Engineer: The target is a bacterial GDP-mannose pyrophosphatase, with this sequence: MATINHKRTLHHGRVFEFTVENVHLDNDVTIDLEIIRHPGASAVVPITEEGAVILIKQYRHAVANYIWEIPAGTFDGKEDPLACARRELIEETGFAARRWQRLGAVTPVPGYSDERIHLFMARDLTPAKQRLDHDEILQVHTIAFDQVMEMIFDGQIEDAKTIAGILLAMKRRDS

The starting design is a minibinder of 71 residues: SASYADEEFDAEMARSLLNMLRHLIEEPDGDPAEIEEIFEELEEYAEEYPGAEVDEALRQARALYEEWRAR

Co-folded model of the target and the binder:
């Protein structure tokens, strides 16, 4: 396992910290690594009674476009991943859910970030009050599950956590 | 295998529900309706997804819930 000799924060952002970390690796290499230290996140695959998926189409400045995503958000402080998932589902889509299952977790960019996204499936959806942050731009869509799979296979859905979540949810539907 | 992963995920879900319940009970302004809902949710989860760690989480939740109701 590597050891951190020292760490320097280059930028303290609203969500994450950008650091340079001098590390000693188990192969005796010492190197500076540029790292994004992230608090963690949760994402939700919401399934309607009819078996459709609720997706959002969200504007992402980093890619200068709207992309298809499952609802997701960063932890508020030391928030439990399930509590975060429940909160973000309501805030982004205006639906609450009464049945939850954990699907696992993903590390979306381990090459330069410790971000971990905890994945959940949510069912028994009920209306609630959407409450978007002022900087969130998104549209909520209800899409048949088989159509979502087609969108993944034909490349309309590119977001990694969304692809992983939908595929994991497909396996869990059968239990 | 899928059975080991499922059991770990079920244990993590049960622990999350227990932690949320504990937090609500320990808060001075914890919403009683929310406490009832989280406890009921853990009971339903344990019925659907039984297991040693899930059952233990439910036992702990019951103890917390009963103490809270006696207040």
């Amino acid at each position: 396992m590597a050891t951190i000799n020292h760490k320097r924060t280059l930028h303290h952002g609203r969500v994450f910290e950008f650091t340079v970390e001098n590390v000693h690796l188990d192969n005796d290499v010492t190197i500076d690594l540029e790292i994004i230290r992230h608090p963690g996140a949760s994402a939700v695959v919401p399934i309607t009674e009819e078996g459709a998926v609720i997706l959002i189409k969200q504007y992402r400045h980093a890619v200068a476009n709207y992309i298809w995503e499952i609802p997701a958000g960063t932890f508020d402080g030391k928030e439990d991943p399930l509590a975060c998932a429940r909160r973000e589902l309501i805030e982004e889509t205006g639906f609450a859910a009464r049945r939850w299952q954990r699907l696992g977790a993903v590390t979306p960019v381990p090459g330069y970030s410790d971000e971990r996204i905890h994945l959940f499936m949510a069912r028994d959806l009920t209306p609630a009050k959407q409450r978007l942050d002022h900087d969130e731009i998104l549209q909520v869509h209800t899409i048949a599950f088989d159509q979502v799979m087609e969108m993944i296979f034909d490349g309309q859905i590119e977001d990694a956590k969304t692809i992983a979540g939908i595929l994991l949810a497909m396996k869990r539907r059968d239990s | 295998s899928a059975s080991y992963a499922d059991e770990e995920f079920d244990a993590e879900m049960a622990r999350s529900l227990l932690n949320m319940l504990r937090h609500l009970i320990e808060e001075p302004d914890g919403d009683p309706a929310e406490i009832e809902e989280i406890f009921e949710e853990l009971e339903e989860y344990a019925e659907e997804y039984p297991g040693a760690e899930v059952d233990e989480a439910l036992r702990q939740a019951r103890a917390l819930y009963e103490e809270w109701r006696a207040r």

How does it sit on the target?

Analyst: Every structure and binding outcome here is a computer prediction, with nothing measured. The binder's first helix lies across a target helix and the neighbouring strands. Its Met13 nestles among the target's Leu82, Trp100, Gln101, Arg102 and Phe120. On one side, binder Ser16, Leu17 and Met20 gather around target Leu82. On the other, binder Phe9 covers target Arg102, Leu103 and Gly104 and reaches Arg172. Around the edge, binder Asp6, Glu12, Glu41 and Glu48 form salt bridges with target Arg172, Arg102, Arg86 and Arg99, respectively.

Engineer: The first trial makes the swaps S16D and L17A in the binder. What happens?

Analyst: Predicted binding is greatly reduced. Ser16 originally hydrogen-bonds to target Asp80, and both replaced residues rest against target Leu82. The variant cannot be placed reliably, so its contacts are unknown. Aspartate may repel Asp80, and alanine may leave Leu82 exposed, but the effects cannot be separated. The start remains the working design.

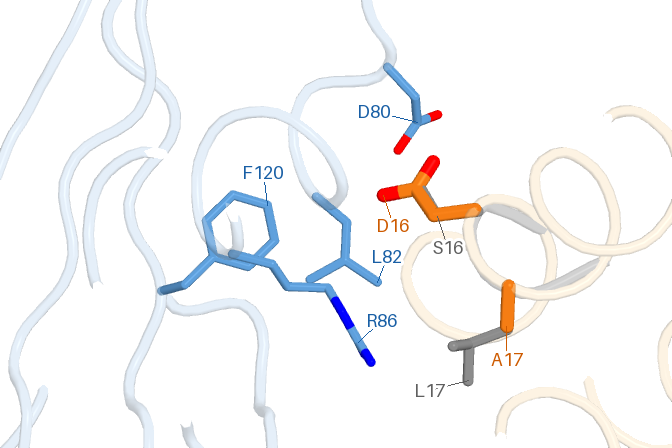
S16D and L17A laid onto the earlier pose near target Asp80, Leu82, Arg86 and Phe120, with old side chains gray, new ones orange and target residues blue. In every panel, a dashed line is a polar contact in that particular model; a bond that most other predictions lack is treated as absent in the text.

Engineer: What about M20I, in the first helix?

Analyst: It comes out ahead in the prediction and joins the working design. Methionine touches target Leu82, Ala83 and Arg86, while isoleucine keeps just Leu82 and Ala83. Elsewhere, binder Asp6 loses its salt bridge to target Arg172, and binder Tyr49 stops leaning on target Gln101. These losses do not explain the gain, though a shorter, less flexible hydrophobic side chain may fit this spot more neatly.

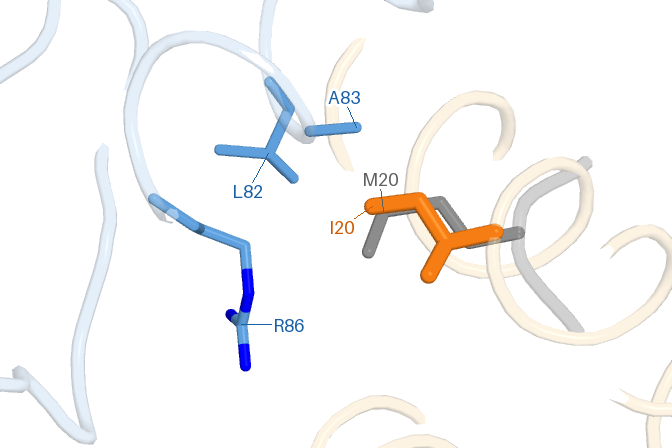
M20I beside target Leu82, Ala83 and Arg86.

Engineer: How do A2E and E41V fare together?

Analyst: They fall far behind in the prediction and are dropped. Ala2, in the opening loop, only grazes target Lys171, while Glu41, in the second helix, forms a salt bridge with target Arg86. No dependable arrangement emerges for the variant. Valine's poor fit in helices might contribute, but neither swap can be blamed alone.

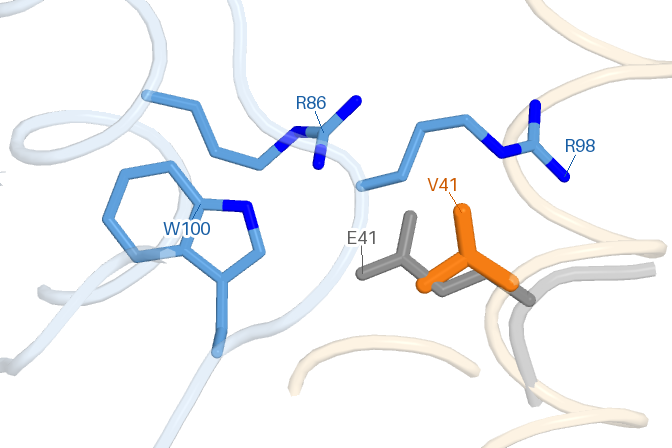
E41V with target Arg86, Arg98 and Trp100.

Engineer: And F9N with A52P?

Analyst: Predicted binding is improved, and both swaps carry forward. Like phenylalanine, Asn9 lies against target Arg102 and Leu103, but it adds hydrogen bonds to the backbone of Leu103 and Gly104. Binder Asp6 also settles against target Arg172. Position 52, in the binder's third helix, has no lasting target contact before or after. An amide plausibly suits the exposed strand backbone, although the proline could act through the binder's shape, so the credit belongs to the pair.

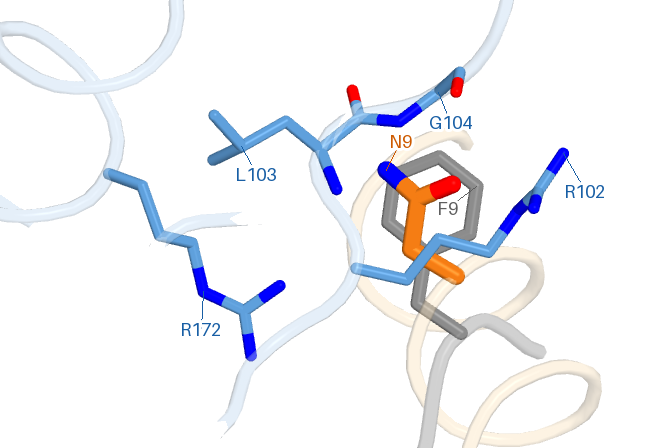
F9N alongside target Arg102, Leu103, Gly104 and Arg172.

Engineer: What does E41L do?

Analyst: It leaves predicted binding essentially unchanged, so Glu41 stays. Leucine gives up the salt bridge to target Arg86 and rests against target Arg98, which also gains a salt bridge from binder Glu44. The new contacts may offset the lost one.

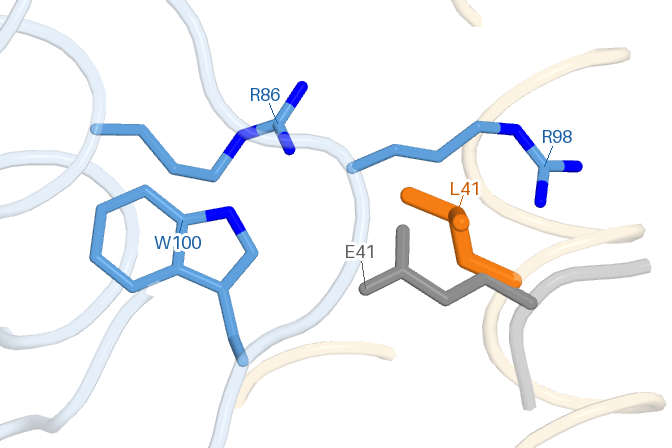
E41L near target Arg86, Arg98 and Trp100.

Engineer: The next trial combines E12M and L17K. What is the result?

Analyst: Predicted binding is reduced, and neither is kept. Binder position 12 touches target Arg102 as either glutamate or methionine. At position 17, leucine's hydrophobic contact with target Leu82 gives way to a positive charge close to target Arg86. Repulsion there is a reasonable suspect, though the trial does not isolate it.

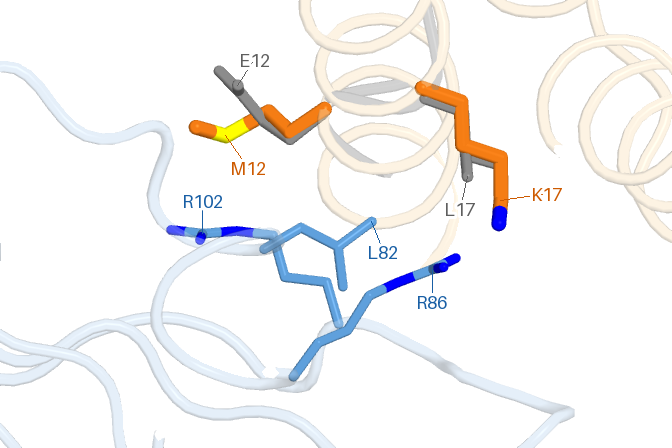
L17K and E12M with target Leu82, Arg86 and Arg102.

Engineer: What about D6E with Y49F?

Analyst: The pair comes out about level in the prediction and is not adopted. Asp6 lies against target Arg172, whereas Glu6 only brushes that residue and Ser175. In the binder's loop, Tyr49 hydrogen-bonds to target Arg99 and Gln101; phenylalanine, lacking the hydroxyl, simply rests on Gln101. Those hydrogen bonds appear dispensable here.

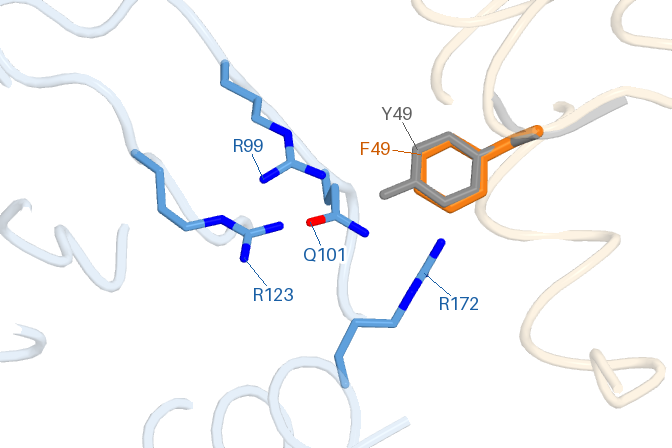
Y49F among target Arg99, Gln101, Arg123 and Arg172.

Engineer: And D10E with E41K?

Analyst: This variant comes out behind in the prediction, so the working design stands. Asp10 has a salt bridge to target Arg172, but Glu10 finds no stable partner. Lys41 trades the bridge to target Arg86 for a hydrogen bond to the backbone of target Arg98. Binder Asp6, Met13 and Glu48 also lose contacts with target Arg172, Gln101 and Arg99, respectively. A positive charge among these arginines may unsettle the interface, though either swap could contribute.

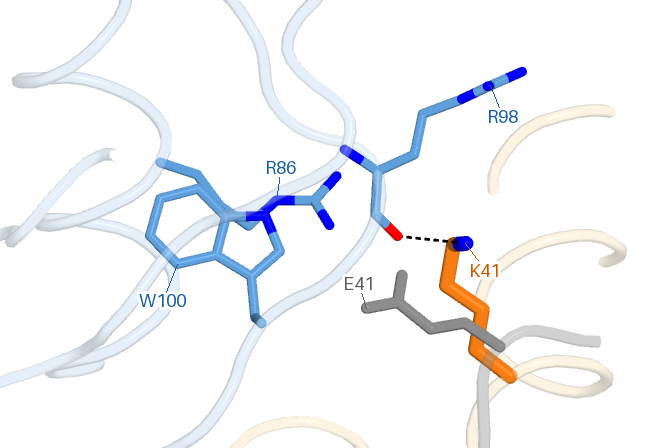
E41K beside target Arg86, Arg98 and Trp100.

Engineer: How does E41D compare?

Analyst: Predicted binding is about the same, and glutamate is retained. The shorter aspartate preserves the salt bridge to target Arg86 and adds one to target Arg98, as does binder Glu37. Extra salt bridges bring no evident benefit, perhaps because exposed charges already interact well with water.

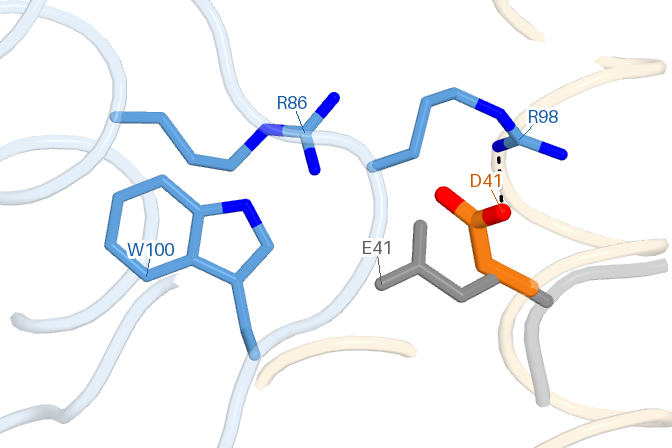
E41D with target Arg86, Arg98 and Trp100.

Engineer: What happens with M13Q and I20V?

Analyst: Predicted binding is sharply reduced, and both are discarded. In the working design, Met13 fits against target Leu82, Trp100 and Gln101, and Ile20 against target Leu82 and Ala83. The variant's placement is too uncertain to describe new contacts. Glutamine brings a polar group to a largely hydrophobic patch and valine shortens the reach at position 20, so either or both could be responsible.

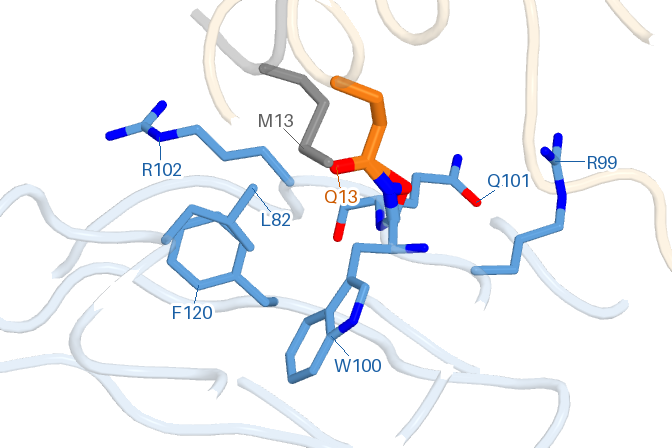
M13Q amid target Leu82, Arg99, Trp100, Gln101, Arg102 and Phe120.

Engineer: And I20V paired with Y49D?

Analyst: That pair lands far behind in the prediction and is not kept. Valine, one carbon smaller than isoleucine, loses target Leu82 and only skims Ala83. Asp49 has no persistent contact to replace tyrosine's hydrogen bonds with target Arg99 and Gln101. Both trials containing Val20 fare badly, which casts suspicion on it, but neither tests it alone.

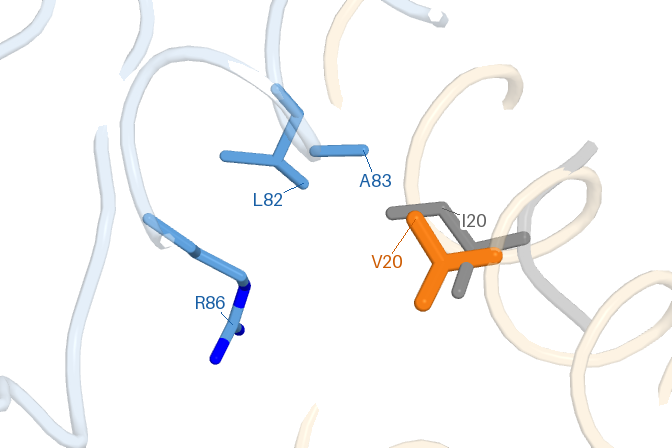
I20V near target Leu82, Ala83 and Arg86.

Engineer: What does L17Y do?

Analyst: It improves predicted binding and enters the working design. Tyrosine sits against target Leu82, as leucine does. The new contacts appear on the binder's second helix, where Glu40 and Glu44 form salt bridges with target Arg98 and Glu41 lies against it. The larger ring may preserve hydrophobic cover while shifting how that helix meets the target.

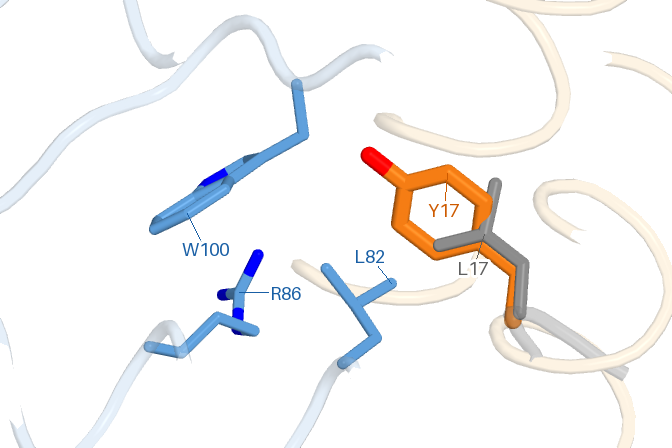
L17Y beside target Leu82, Arg86 and Trp100.

Engineer: How about A5V?

Analyst: Predicted binding is effectively unchanged, so Ala5 stays. Neither side chain at this first-helix position holds a contact with the target, which probably leaves the added bulk nothing to act on.

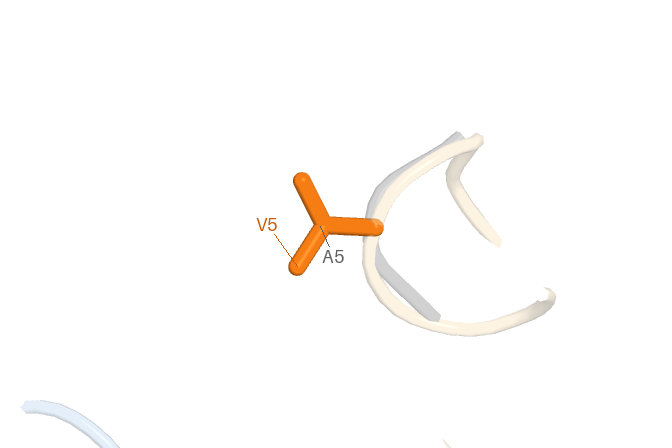
A5V, with no target residue close enough to be drawn.

Engineer: And I20F?

Analyst: Predicted binding is greatly reduced, and isoleucine remains. Phenylalanine touches target Ala83 and Arg86 but loses isoleucine's contact with Leu82. Binder Ser16 and Asn19 also lose their hydrogen bonds to target Asp80. The ring may be too bulky, nudging this stretch of helix out of position.

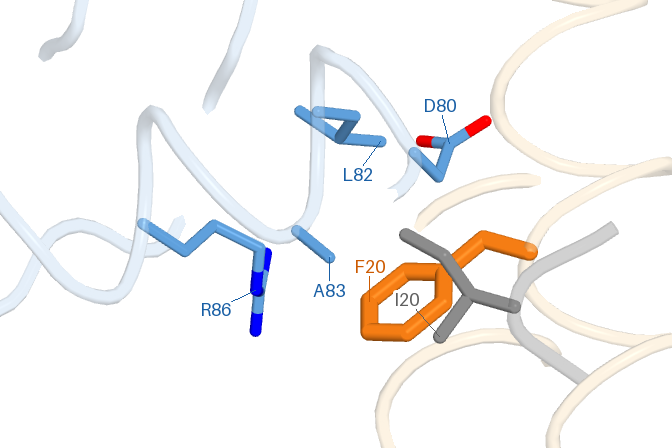
I20F with target Asp80, Leu82, Ala83 and Arg86.

Engineer: What comes of Y49N?

Analyst: It is roughly even in the prediction and is not carried forward. Tyr49 touches and hydrogen-bonds to target Gln101, while asparagine has no regular partner. Binder Asp6 and Asp10 also lose their contacts with target Arg172. This suggests that the working design depends little on these interactions.

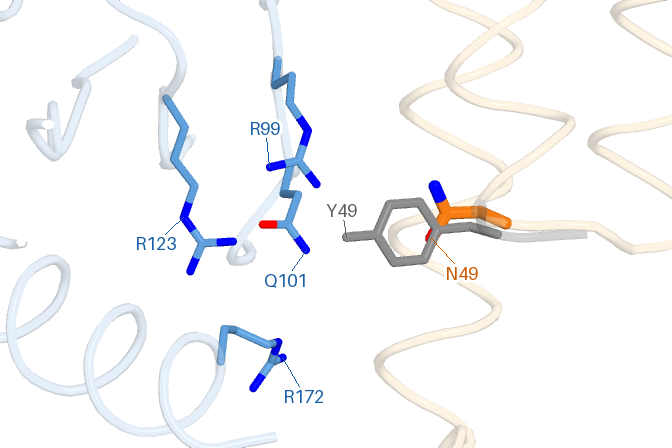
Y49N near target Arg99, Gln101, Arg123 and Arg172.

Engineer: What about Y45F, in the second helix?

Analyst: Predicted binding is again about unchanged, and Tyr45 stays. Tyrosine makes only glancing contact with target Trp100, Gln101 and Arg172, and phenylalanine just brushes Trp100. The hydroxyl seems to contribute little.

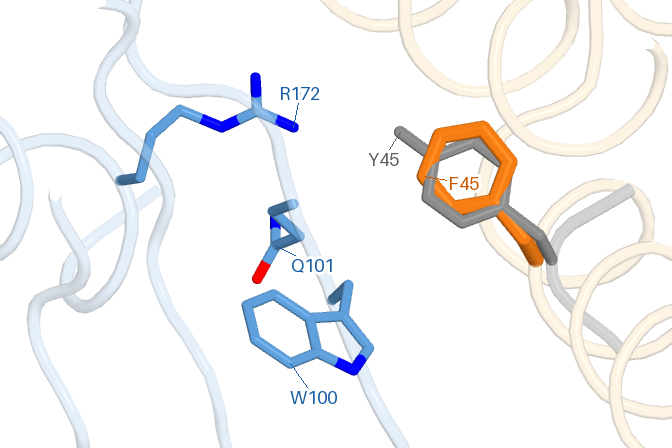
Y45F beside target Trp100, Gln101 and Arg172.

Engineer: Which design is best overall?

Analyst: The working design carrying F9N, L17Y, M20I and A52P comes out far ahead of the start in the prediction, with a confidently modelled interface. Its sequence is: SASYADEENDAEMARSYLNILRHLIEEPDGDPAEIEEIFEELEEYAEEYPGPEVDEALRQARALYEEWRAR

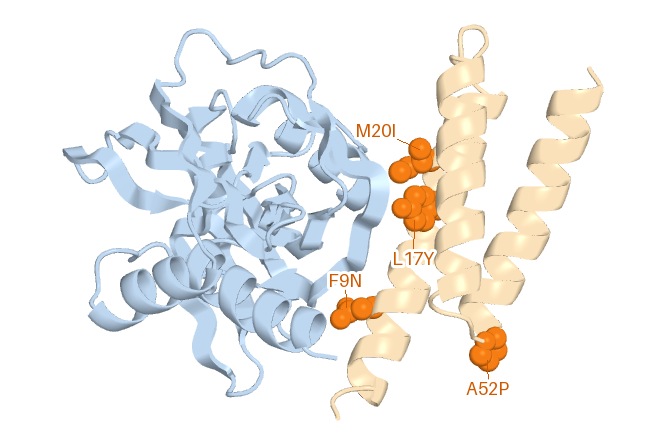
The whole final complex, with the target pale blue, the binder pale orange and side chains that differ from the start as orange spheres.

Engineer: So what does this target want from a binder?

Analyst: The predictions favor a helix that covers target Leu82 with well-sized, largely hydrophobic side chains: methionine at binder position 13, tyrosine at 17 and isoleucine at 20. Single swaps support the latter two, while the case for Met13 rests on its contacts and a paired trial. Beside them, the binder's small polar Ser16 and Asn19 hydrogen-bond to target Asp80. Binder Asn9 against the target strand is favored together with Pro52, although its backbone hydrogen bonds do not persist in the final model.

Around that centre, acidic binder residues face target Arg86, Arg98, Arg99, Arg102 and Arg172. This rim looks more forgiving: binder position 41 accepts glutamate, aspartate or leucine, and position 49 accepts tyrosine, phenylalanine or asparagine.

The clearest thing to avoid is phenylalanine at binder position 20. Less certainly, because they come from paired swaps, the predictions also argue against valine at 20 or 41, glutamine at 13, aspartate at 16, alanine at 17, and lysine at 17 or 41, near the target's arginines.